Antibody Fv designs against an actinomycete methyltransferase domain protein

The target was a methyltransferase type 11 domain-containing protein from Actinomycetes.

Target sequence: MSVRHRLFAAMYDTLSASVERRELSPRRARLLSPLAGTVVDVGAGTGANLRHFRHADRVILVEPDPYMRARLRARLGESPVPVEVSDADAEHLPLPDGTADAVVFTLVLCSVPDQRLALLEARRVLKPGGTLAVLEHVRGQGRAARWQDRLDGLWGRCVAPGCHLNRNTVASIGEGGFEFTEVSRLEAPAVALATPIIAGTAVKRSEP

Starting Fv: VH: QVQLQESGAEVMKPGASVKISCKATGYDSTFYLREWVKQRPGHGLEWIGEILPIFSIAYYNEKFKGKATFTADTSSNTAYMQLSSLTSEDSAVYYCARSTSGFDYWGQGTTLTVSS VL: DIELTQSPATLSVTPGDSVSLSCRASQSVSNFLHWYQQKSHESPRLLIKYASTLESGIPSRFSGSGSGTDFTLSINSVETEDFGMYFCQQIYGDEITFGGGTKLEIK

Here is the predicted structure of the unmutated complex.
């Protein structure tokens, strides 16, 4: 790994903290605070969502990476609602059919092995009328997509291992049998974060 | 505050090369695309291309391939455009700009005159 | 390349008038269309991004609308400082292009 790549990662961490504070955290708050009942936070990572769950009865935090879970457990006190941690993954959620009121994906669908399987699992555990909540990088159009393709390899090696900047996650959500009820879009705040992000809620379609 | 400062006006002979600089201050320019734009008197704006300074990855408008070459010095927050084999058609004002959602900050412009 | 055609080429108005400037793309650019103002002897200034989003610091008398191929920049109650050139720009295609411009001048 070159010195330039290590400098990129370090400088990106600083820029990312600013973008999280200015752009993402307010969007997490809007997305997550209304969620009620049993909520599943898929790919909870290091706990960026914790303080934003305001009305849930409980949150199941799913994170298969033991390093991420250790950092998550250190931050559980930030949650104003009951939380529990699971070592399951997105393709095998630790809930019976039709028991969750909401399933949450925030910046995780870019890195799951198979988006289709993850979305089928979310559909399985959601109650009828349950909410899929997403905050995700998505493939842009034209020039944005071109730069996403050029930078995808560096992103996966240096910033978010296994993550792909250029996935068509909106299409995947639709193909998984979900229909957006509310969605907003953040275009490119900087080139290194020049990935469009959507934030929104979706519901199961009655029929696939 | 964000500022882009270009090098001063140039008078050049046909066939020469020129290198225009664009120094960024007030932000870390490493992760932002730097754009180059040409404006001839009485003409509109022509996009020349862009560079991502951290990796020196450039994309050129096809019309300017072989004419323009971009480089960047991340330690000085300075991007450069070299124009080669100058002709009277290259006489113009050249702008650099920062690209985010749009070109939100522009340099003051560098006037290039190529006299035969 | 995606060609942008601006009309009219020149628009002569009295301060206080409201005006609309047109930009037409040769193919759809979705909402990836920006507007710039350039006053005499100055650099361009970003006014509107993504067809309709007002840039920070730009007066609210400026607005933008449209998507796809037809876009409009509107100035409600033109002020003396608004005279100059206006350019549209698309950032959808492989290569960025600008329109030819509309000159807004005092009548």
């Amino acid at each position: 790994m070159s010195v330039r790549h290590r400098l990129f990662a370090a400088m990106y961490d600083t820029l990312s903290a600013s973008v999280e504070r200015r752009e993402l955290s307010p969007r997490r708050a809007r997305l997550l605070s209304p969620l009620a009942g049993t909520v599943v936070d898929v790919g909870a990572g290091t706990g960026a969502n914790l303080r934003h769950f305001r009305h849930a009865d409980r949150v199941i935090l799913v994170e298969p990476d033991p390093y991420m879970r250790a950092r998550l457990r250190a931050r559980l006190g930030e949650s104003p609602v009951p939380v529990e941690v699971s070592d399951a993954d997105a393709e095998h959620l630790p809930l019976p059919d039709g028991t969750a009121d909401a399933v949450v994906f925030t910046l995780v669908l870019c890195s799951v092995p198979d988006q289709r399987l993850a979305l089928l699992e979310a559909r399985r555990v959601l109650k009828p009328g349950g909410t899929l909540a997403v905050l995700e990088h998505v493939r842009g159009q034209g020039r944005a997509a071109r730069w996403q393709d050029r930078l995808d390899g560096l992103w996966g090696r240096c910033v978010a291992p296994g993550c792909h900047l250029n996935r068509n996650t909106v299409a995947s959500i639709g193909e998984g049998g979900f229909e957006f009820t509310e969605v907003s879009r953040l275009e490119a705040p900087a080139v290194a974060l020049a990935t469009p992000i959507i934030a929104g809620t979706a519901v199961k379609r009655s029929e696939p | 505050q964000v500022q882009l400062q270009e090098s001063g006006a140039e008078v050049m002979k046909p066939g020469a090369s020129v290198k225009i600089s664009c120094k960024a201050t007030g932000y870390d320019s490493t992760f932002y695309l730097r754009e180059w734009v040409k404006q001839r008197p009485g003409h509109g704006l022509e996009w020349i291309g862009e560079i991502l300074p951290i990796f020196s990855i450039a994309y050129y408008n096809e019309k300017f391939k072989g004419k323009a070459t971009f480089t960047a010095d991340t330690s000085s927050n300075t991007a450069y455009m070299q124009l080669s084999s100058l002709t009277s058609e290259d006489s113009a004002v050249y702008y650099c700009a920062r690209s985010t959602s749009g070109f939100d900050y522009w340099g003051q412009g560098t006037t290039l005159t190529v006299s035969s | 390349d995606i060609e942008l055609t601006q009309s009219p080429a020149t628009l002569s108005v009295t301060p206080g008038d409201s005006v609309s400037l047109s930009c037409r793309a040769s193919q759809s650019v979705s909402n990836f269309l920006h507007w710039y103002q350039q006053k005499s002897h100055e650099s361009p200034r970003l006014l509107i991004k993504y067809a309709s989003t007002l840039e920070s610091g730009i007066p609210s008398r400026f607005s933008g609308s449209g998507s796809g191929t037809d876009f409009t920049l509107s100035i409600n109650s033109v002020e003396t400082e608004d005279f100059g050139m206006y350019f549209c720009q698309q950032i959808y295609g492989d290569e960025i292009t600008f329109g030819g411009g509309t000159k807004l001048e005092i009548k």

The site joined the target's N-terminal helix (F8, M11), a helix carrying R143, R146 and W147, and a strand and loop spanning R185 to A194. Numbering runs sequentially along each chain; residues marked VH or VL are the antibody's, and unmarked ones are the target's. All structures and binding outcomes were estimated by computation, and none was measured. Each design was compared with its parent, the best design up to that point.

1. VH F31G/I57L with VL I91T left predicted affinity about the same, and the parent stayed. VH F31 had lain against F8, M11, L15 and A192 and made a backbone hydrogen bond with V191, whereas glycine only grazed M11 and A192. VH L57 kept the contact with W147, and VL 91 remained marginal to R143. The contacts did not explain why losing the ring cost so little.

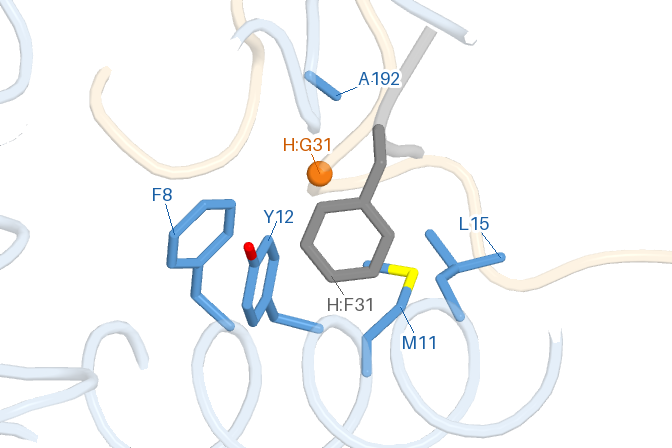
VH F31G near F8, M11, L15 and A192, with the old side chain gray, the new one orange and target residues blue. Dashes in these pictures mark polar contacts in a single prediction; the text follows the consensus of the predictions, so the two can differ.

2. VH Y32F outperformed the parent in silico and replaced it. The tyrosine had rested on A190, while the phenylalanine only brushed V191. Nearby, VH F31 gained contact with V191, and VH L33 and VH L52 with A192, although VH Y59 left R150 and VL D94 lost its salt bridge to R146. Removing the hydroxyl may have let the antibody settle better against this nonpolar loop.

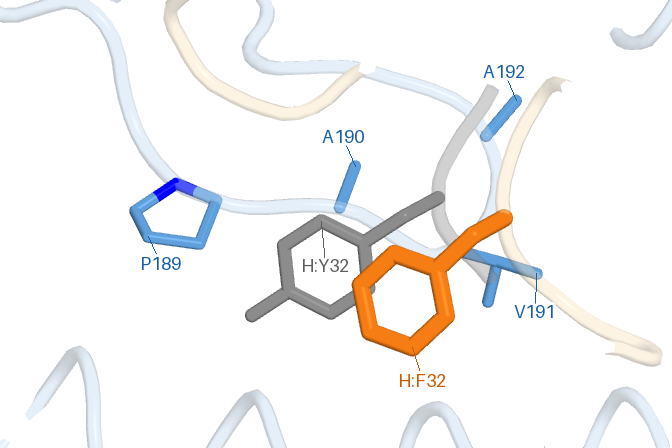
VH Y32F beside A190, V191 and A192.

3. VH L33E was strongly disfavored by the calculation and was dropped. The leucine had nestled against W147 and A192; with glutamate, no reliable complex was modelled. Burying a charge on this hydrophobic surface was probably costly, even with R143 nearby.

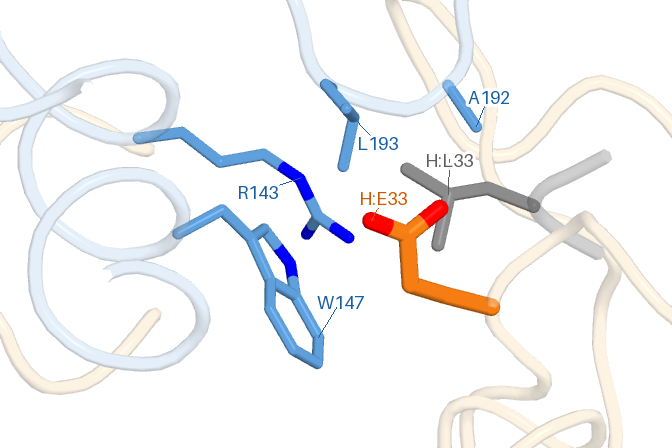
VH L33E among R143, W147, A192 and L193.

4. VH I57L with VL Y92L was predicted to bind more tightly and became the parent. VH L57 kept W147 and also reached R150. VL L92 lay against Q141 as the tyrosine had, and added a backbone hydrogen bond with R143. Either swap could have contributed, since VH I57L had appeared before only in the neutral combination of design 1.

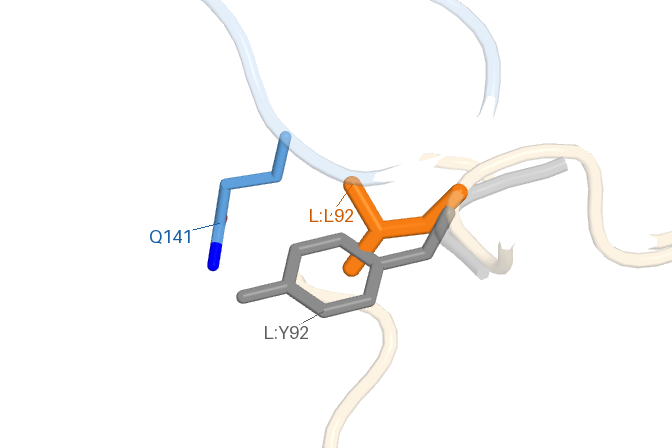
VL Y92L next to Q141.

5. With VL Y50R, predicted affinity was lower, so the tyrosine stayed. Its ring had leaned on E187, but arginine found no lasting contact with the target. An opposite charge was apparently no substitute for that packing.

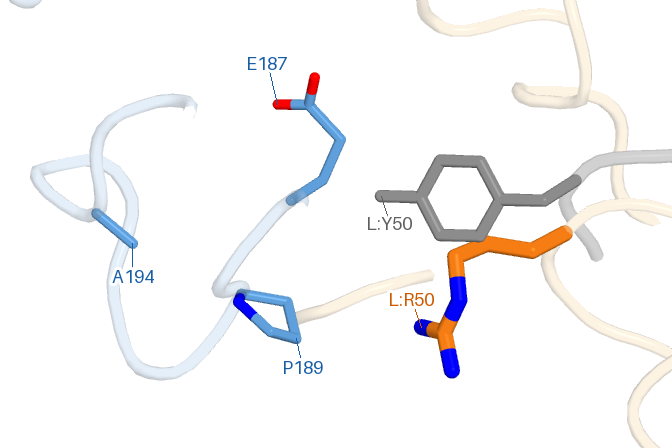
VL Y50R near E187, P189 and A194.

6. VL F32Y was computed to be favorable and was carried forward. The phenylalanine had touched only E187, whereas the tyrosine packed against both R185 and E187 and hydrogen-bonded to each. A hydroxyl can donate and accept hydrogen bonds, which likely suited this charged strand.

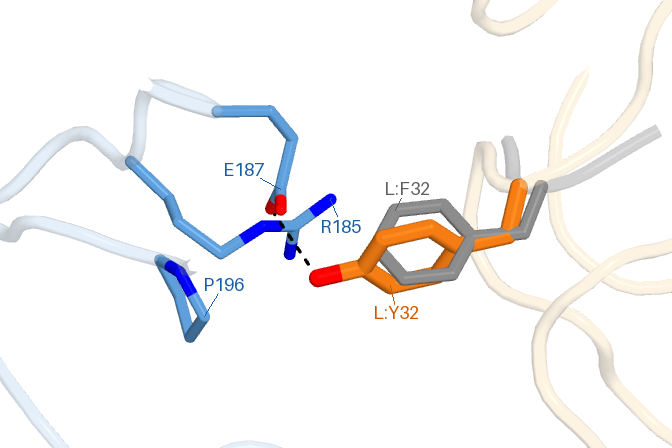
VL F32Y beside R185 and E187.

7. VH L33E with VL I96Q underperformed badly in silico and was discarded. In the parent, VH L33 contacted W147, A192 and L193 and shared a backbone hydrogen bond with A192, while VL I96 lay against R143. The variant could not be placed with confidence. VH L33E alone had done the same in design 3, so the effect of VL I96Q remained unknown.

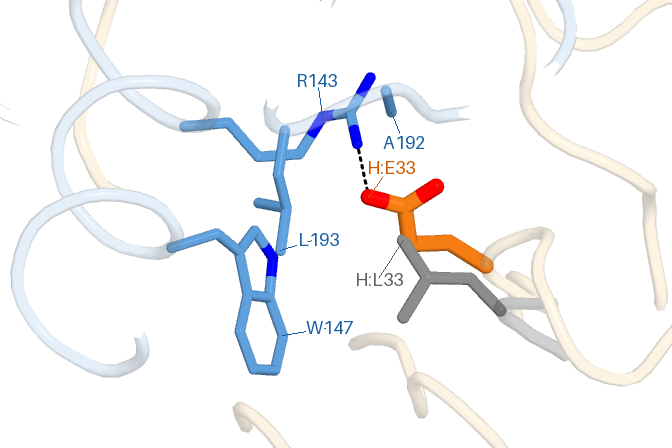
VH L33E, shown with W147, A192, L193 and R143.

8. VH A58Q made no clear difference to the prediction, and the parent was kept. Both residues hydrogen-bonded to R150 through the backbone, which probably explained the indifference to the side chain. Elsewhere, VL D94 lost contact with G142.

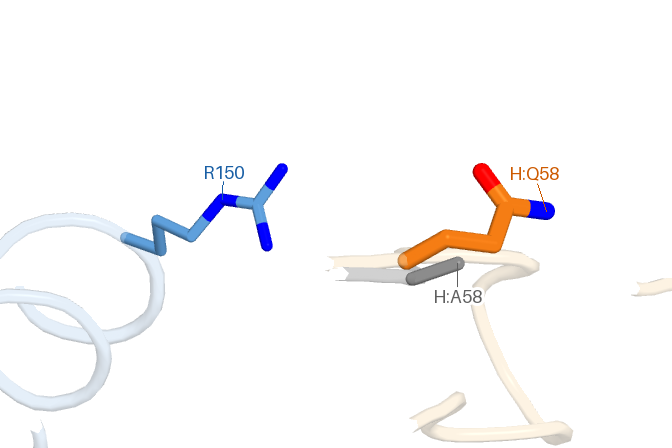
VH A58Q next to R150.

9. VH I54V with VL S30R/I96L was predicted to bind much more weakly and was set aside. VH I54 had covered R4 and F8, but the shorter valine scarcely reached R4. VL S30 had hydrogen-bonded to R185; arginine bonded to Q141 instead and brought its positive charge close to R185, which also lost its packing with VL Y32. VL L96 kept the R143 contact. Lost packing and charge repulsion were both plausible causes, evidently not offset by a regained salt bridge from VL D94 to R146.

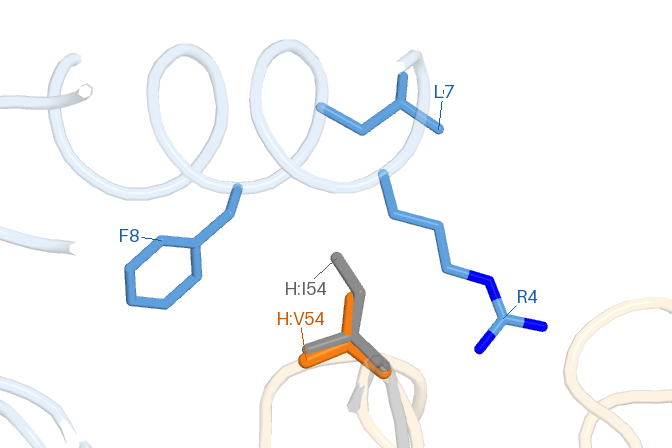
VH I54V near R4, L7 and F8.

10. For VH F31H with VL Y32L/L92I, predicted affinity was far lower, and the parent stood. Histidine kept F8 and M11 but lost L7, V191 and the backbone bond to A192. VL L32 still touched E187 but gave up the R185 contact and the tyrosine's hydrogen bonds, while VL I92 preserved the leucine's contacts. The damage could have come from either chain.

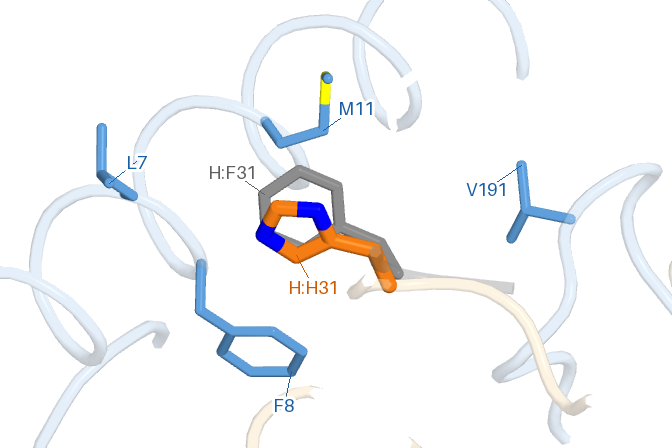
VH F31H among L7, F8, M11 and V191.

11. VH F31V with VL G93A/E95L was favored by the calculation and became the parent. Valine lost L7 but retained F8, M11, V191 and the backbone bond to A192. VL A93 lost the glycine's backbone bond to R143, and VL 95 had no persistent target contact before or after. Meanwhile VH I54 reached L7, VH F55 reached R4, and VL D94 regained its salt bridge to R146. These shifts may have helped, but no single swap could be credited.

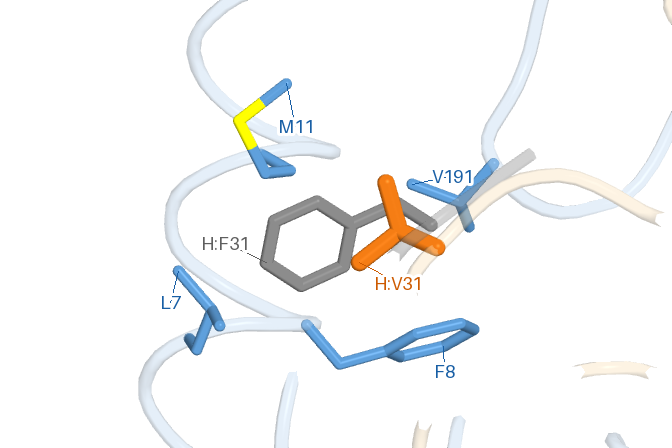
VH F31V facing L7, F8, M11 and V191.

12. VH F55T was computed to be strongly unfavorable and was dropped. The ring had spanned R4, H5, F8 and L154, while threonine only skimmed L151 and L154. VH I54 also lost L7, and VH L33 its backbone bond to A192. A small polar side chain seemed unable to bridge these helices.

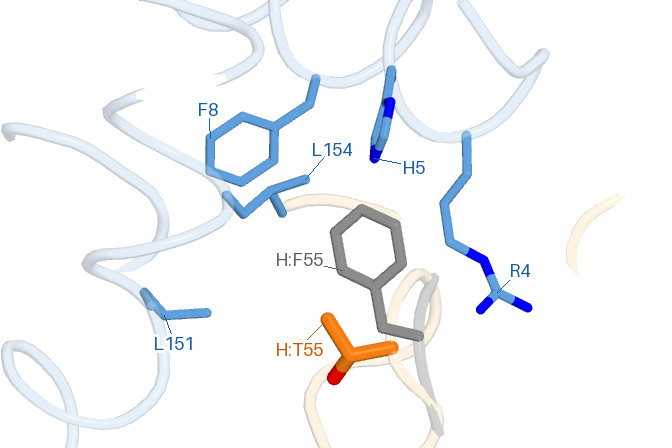
VH F55T with R4, H5, F8, L151 and L154.

13. VH L33F greatly underperformed the parent in silico, and leucine was retained. Phenylalanine still met W147 and A192 but lost L193 and the backbone bond to A192. VH V31 and VH L52 also lost their hold on that loop, suggesting that the bulkier ring pushed it away. Alongside design 3, this implied that both size and nonpolar character mattered here.

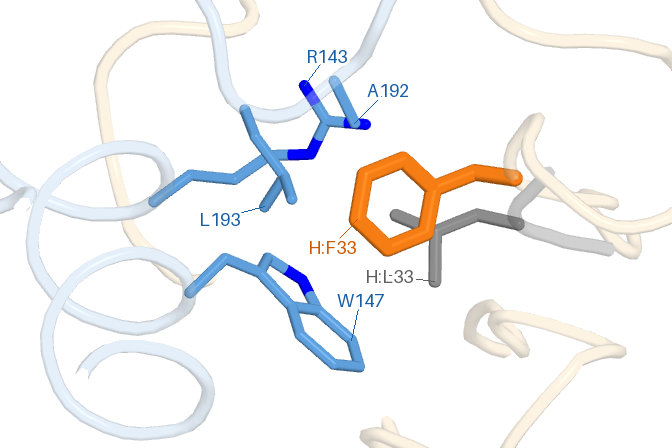
VH L33F near W147, A192 and L193.

14. VH E50Q with VL Y50R was heavily disfavored by the calculation and was not kept. VH E50 had formed salt bridges with R143 and R146 and had both packed against and hydrogen-bonded to W147; VL Y50 had rested on E187. No dependable binding arrangement emerged. VL Y50R alone had been less damaging in design 5, so neutralizing VH E50 probably added to the loss, though that swap was never tested alone.

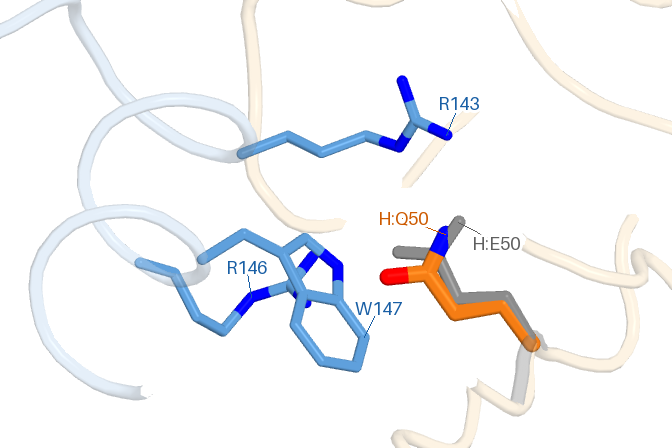
VH E50Q laid onto the parent's pose, beside R143, R146 and W147.

Design 11 was the best overall, with a confidently modelled interface and a far better predicted outcome than the start. It carried VH F31V/Y32F/I57L and VL F32Y/Y92L/G93A/E95L.

Final Fv: VH: QVQLQESGAEVMKPGASVKISCKATGYDSTVFLREWVKQRPGHGLEWIGEILPIFSLAYYNEKFKGKATFTADTSSNTAYMQLSSLTSEDSAVYYCARSTSGFDYWGQGTTLTVSS VL: DIELTQSPATLSVTPGDSVSLSCRASQSVSNYLHWYQQKSHESPRLLIKYASTLESGIPSRFSGSGSGTDFTLSINSVETEDFGMYFCQQILADLITFGGGTKLEIK

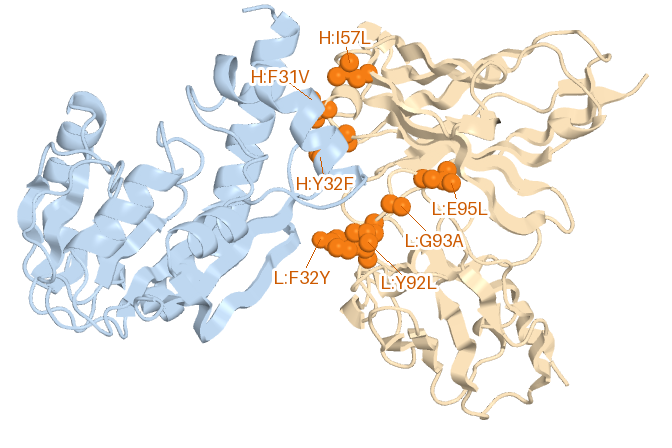
The final complex, with the target pale blue, the Fv pale orange and side chains that differ from the start as orange spheres.

For this target, the predictions favored a nonpolar VH surface flanked by specific polar contacts. They preferred leucine at VH 33 against W147, A192 and L193, phenylalanine at VH 55 across R4, H5, F8 and L154, and phenylalanine over tyrosine at VH 32. Valine at VH 31 and isoleucine at VH 54 covered the N-terminal helix, and leucines at VH 57 and VL 92 met W147 and Q141, though these were tested only in combinations. The basic patch of R143 and R146 was matched by acidic VH E35, VH E50 and VL D94, and tyrosines were favored at VL 32, toward R185 and E187, and at VL 50, toward E187. The calculations argued against glutamate or an aromatic ring at VH 33, a small polar residue at VH 55 and arginine at VL 50. Less certainly, they argued against neutralizing VH E50 or placing positive charge beside R185.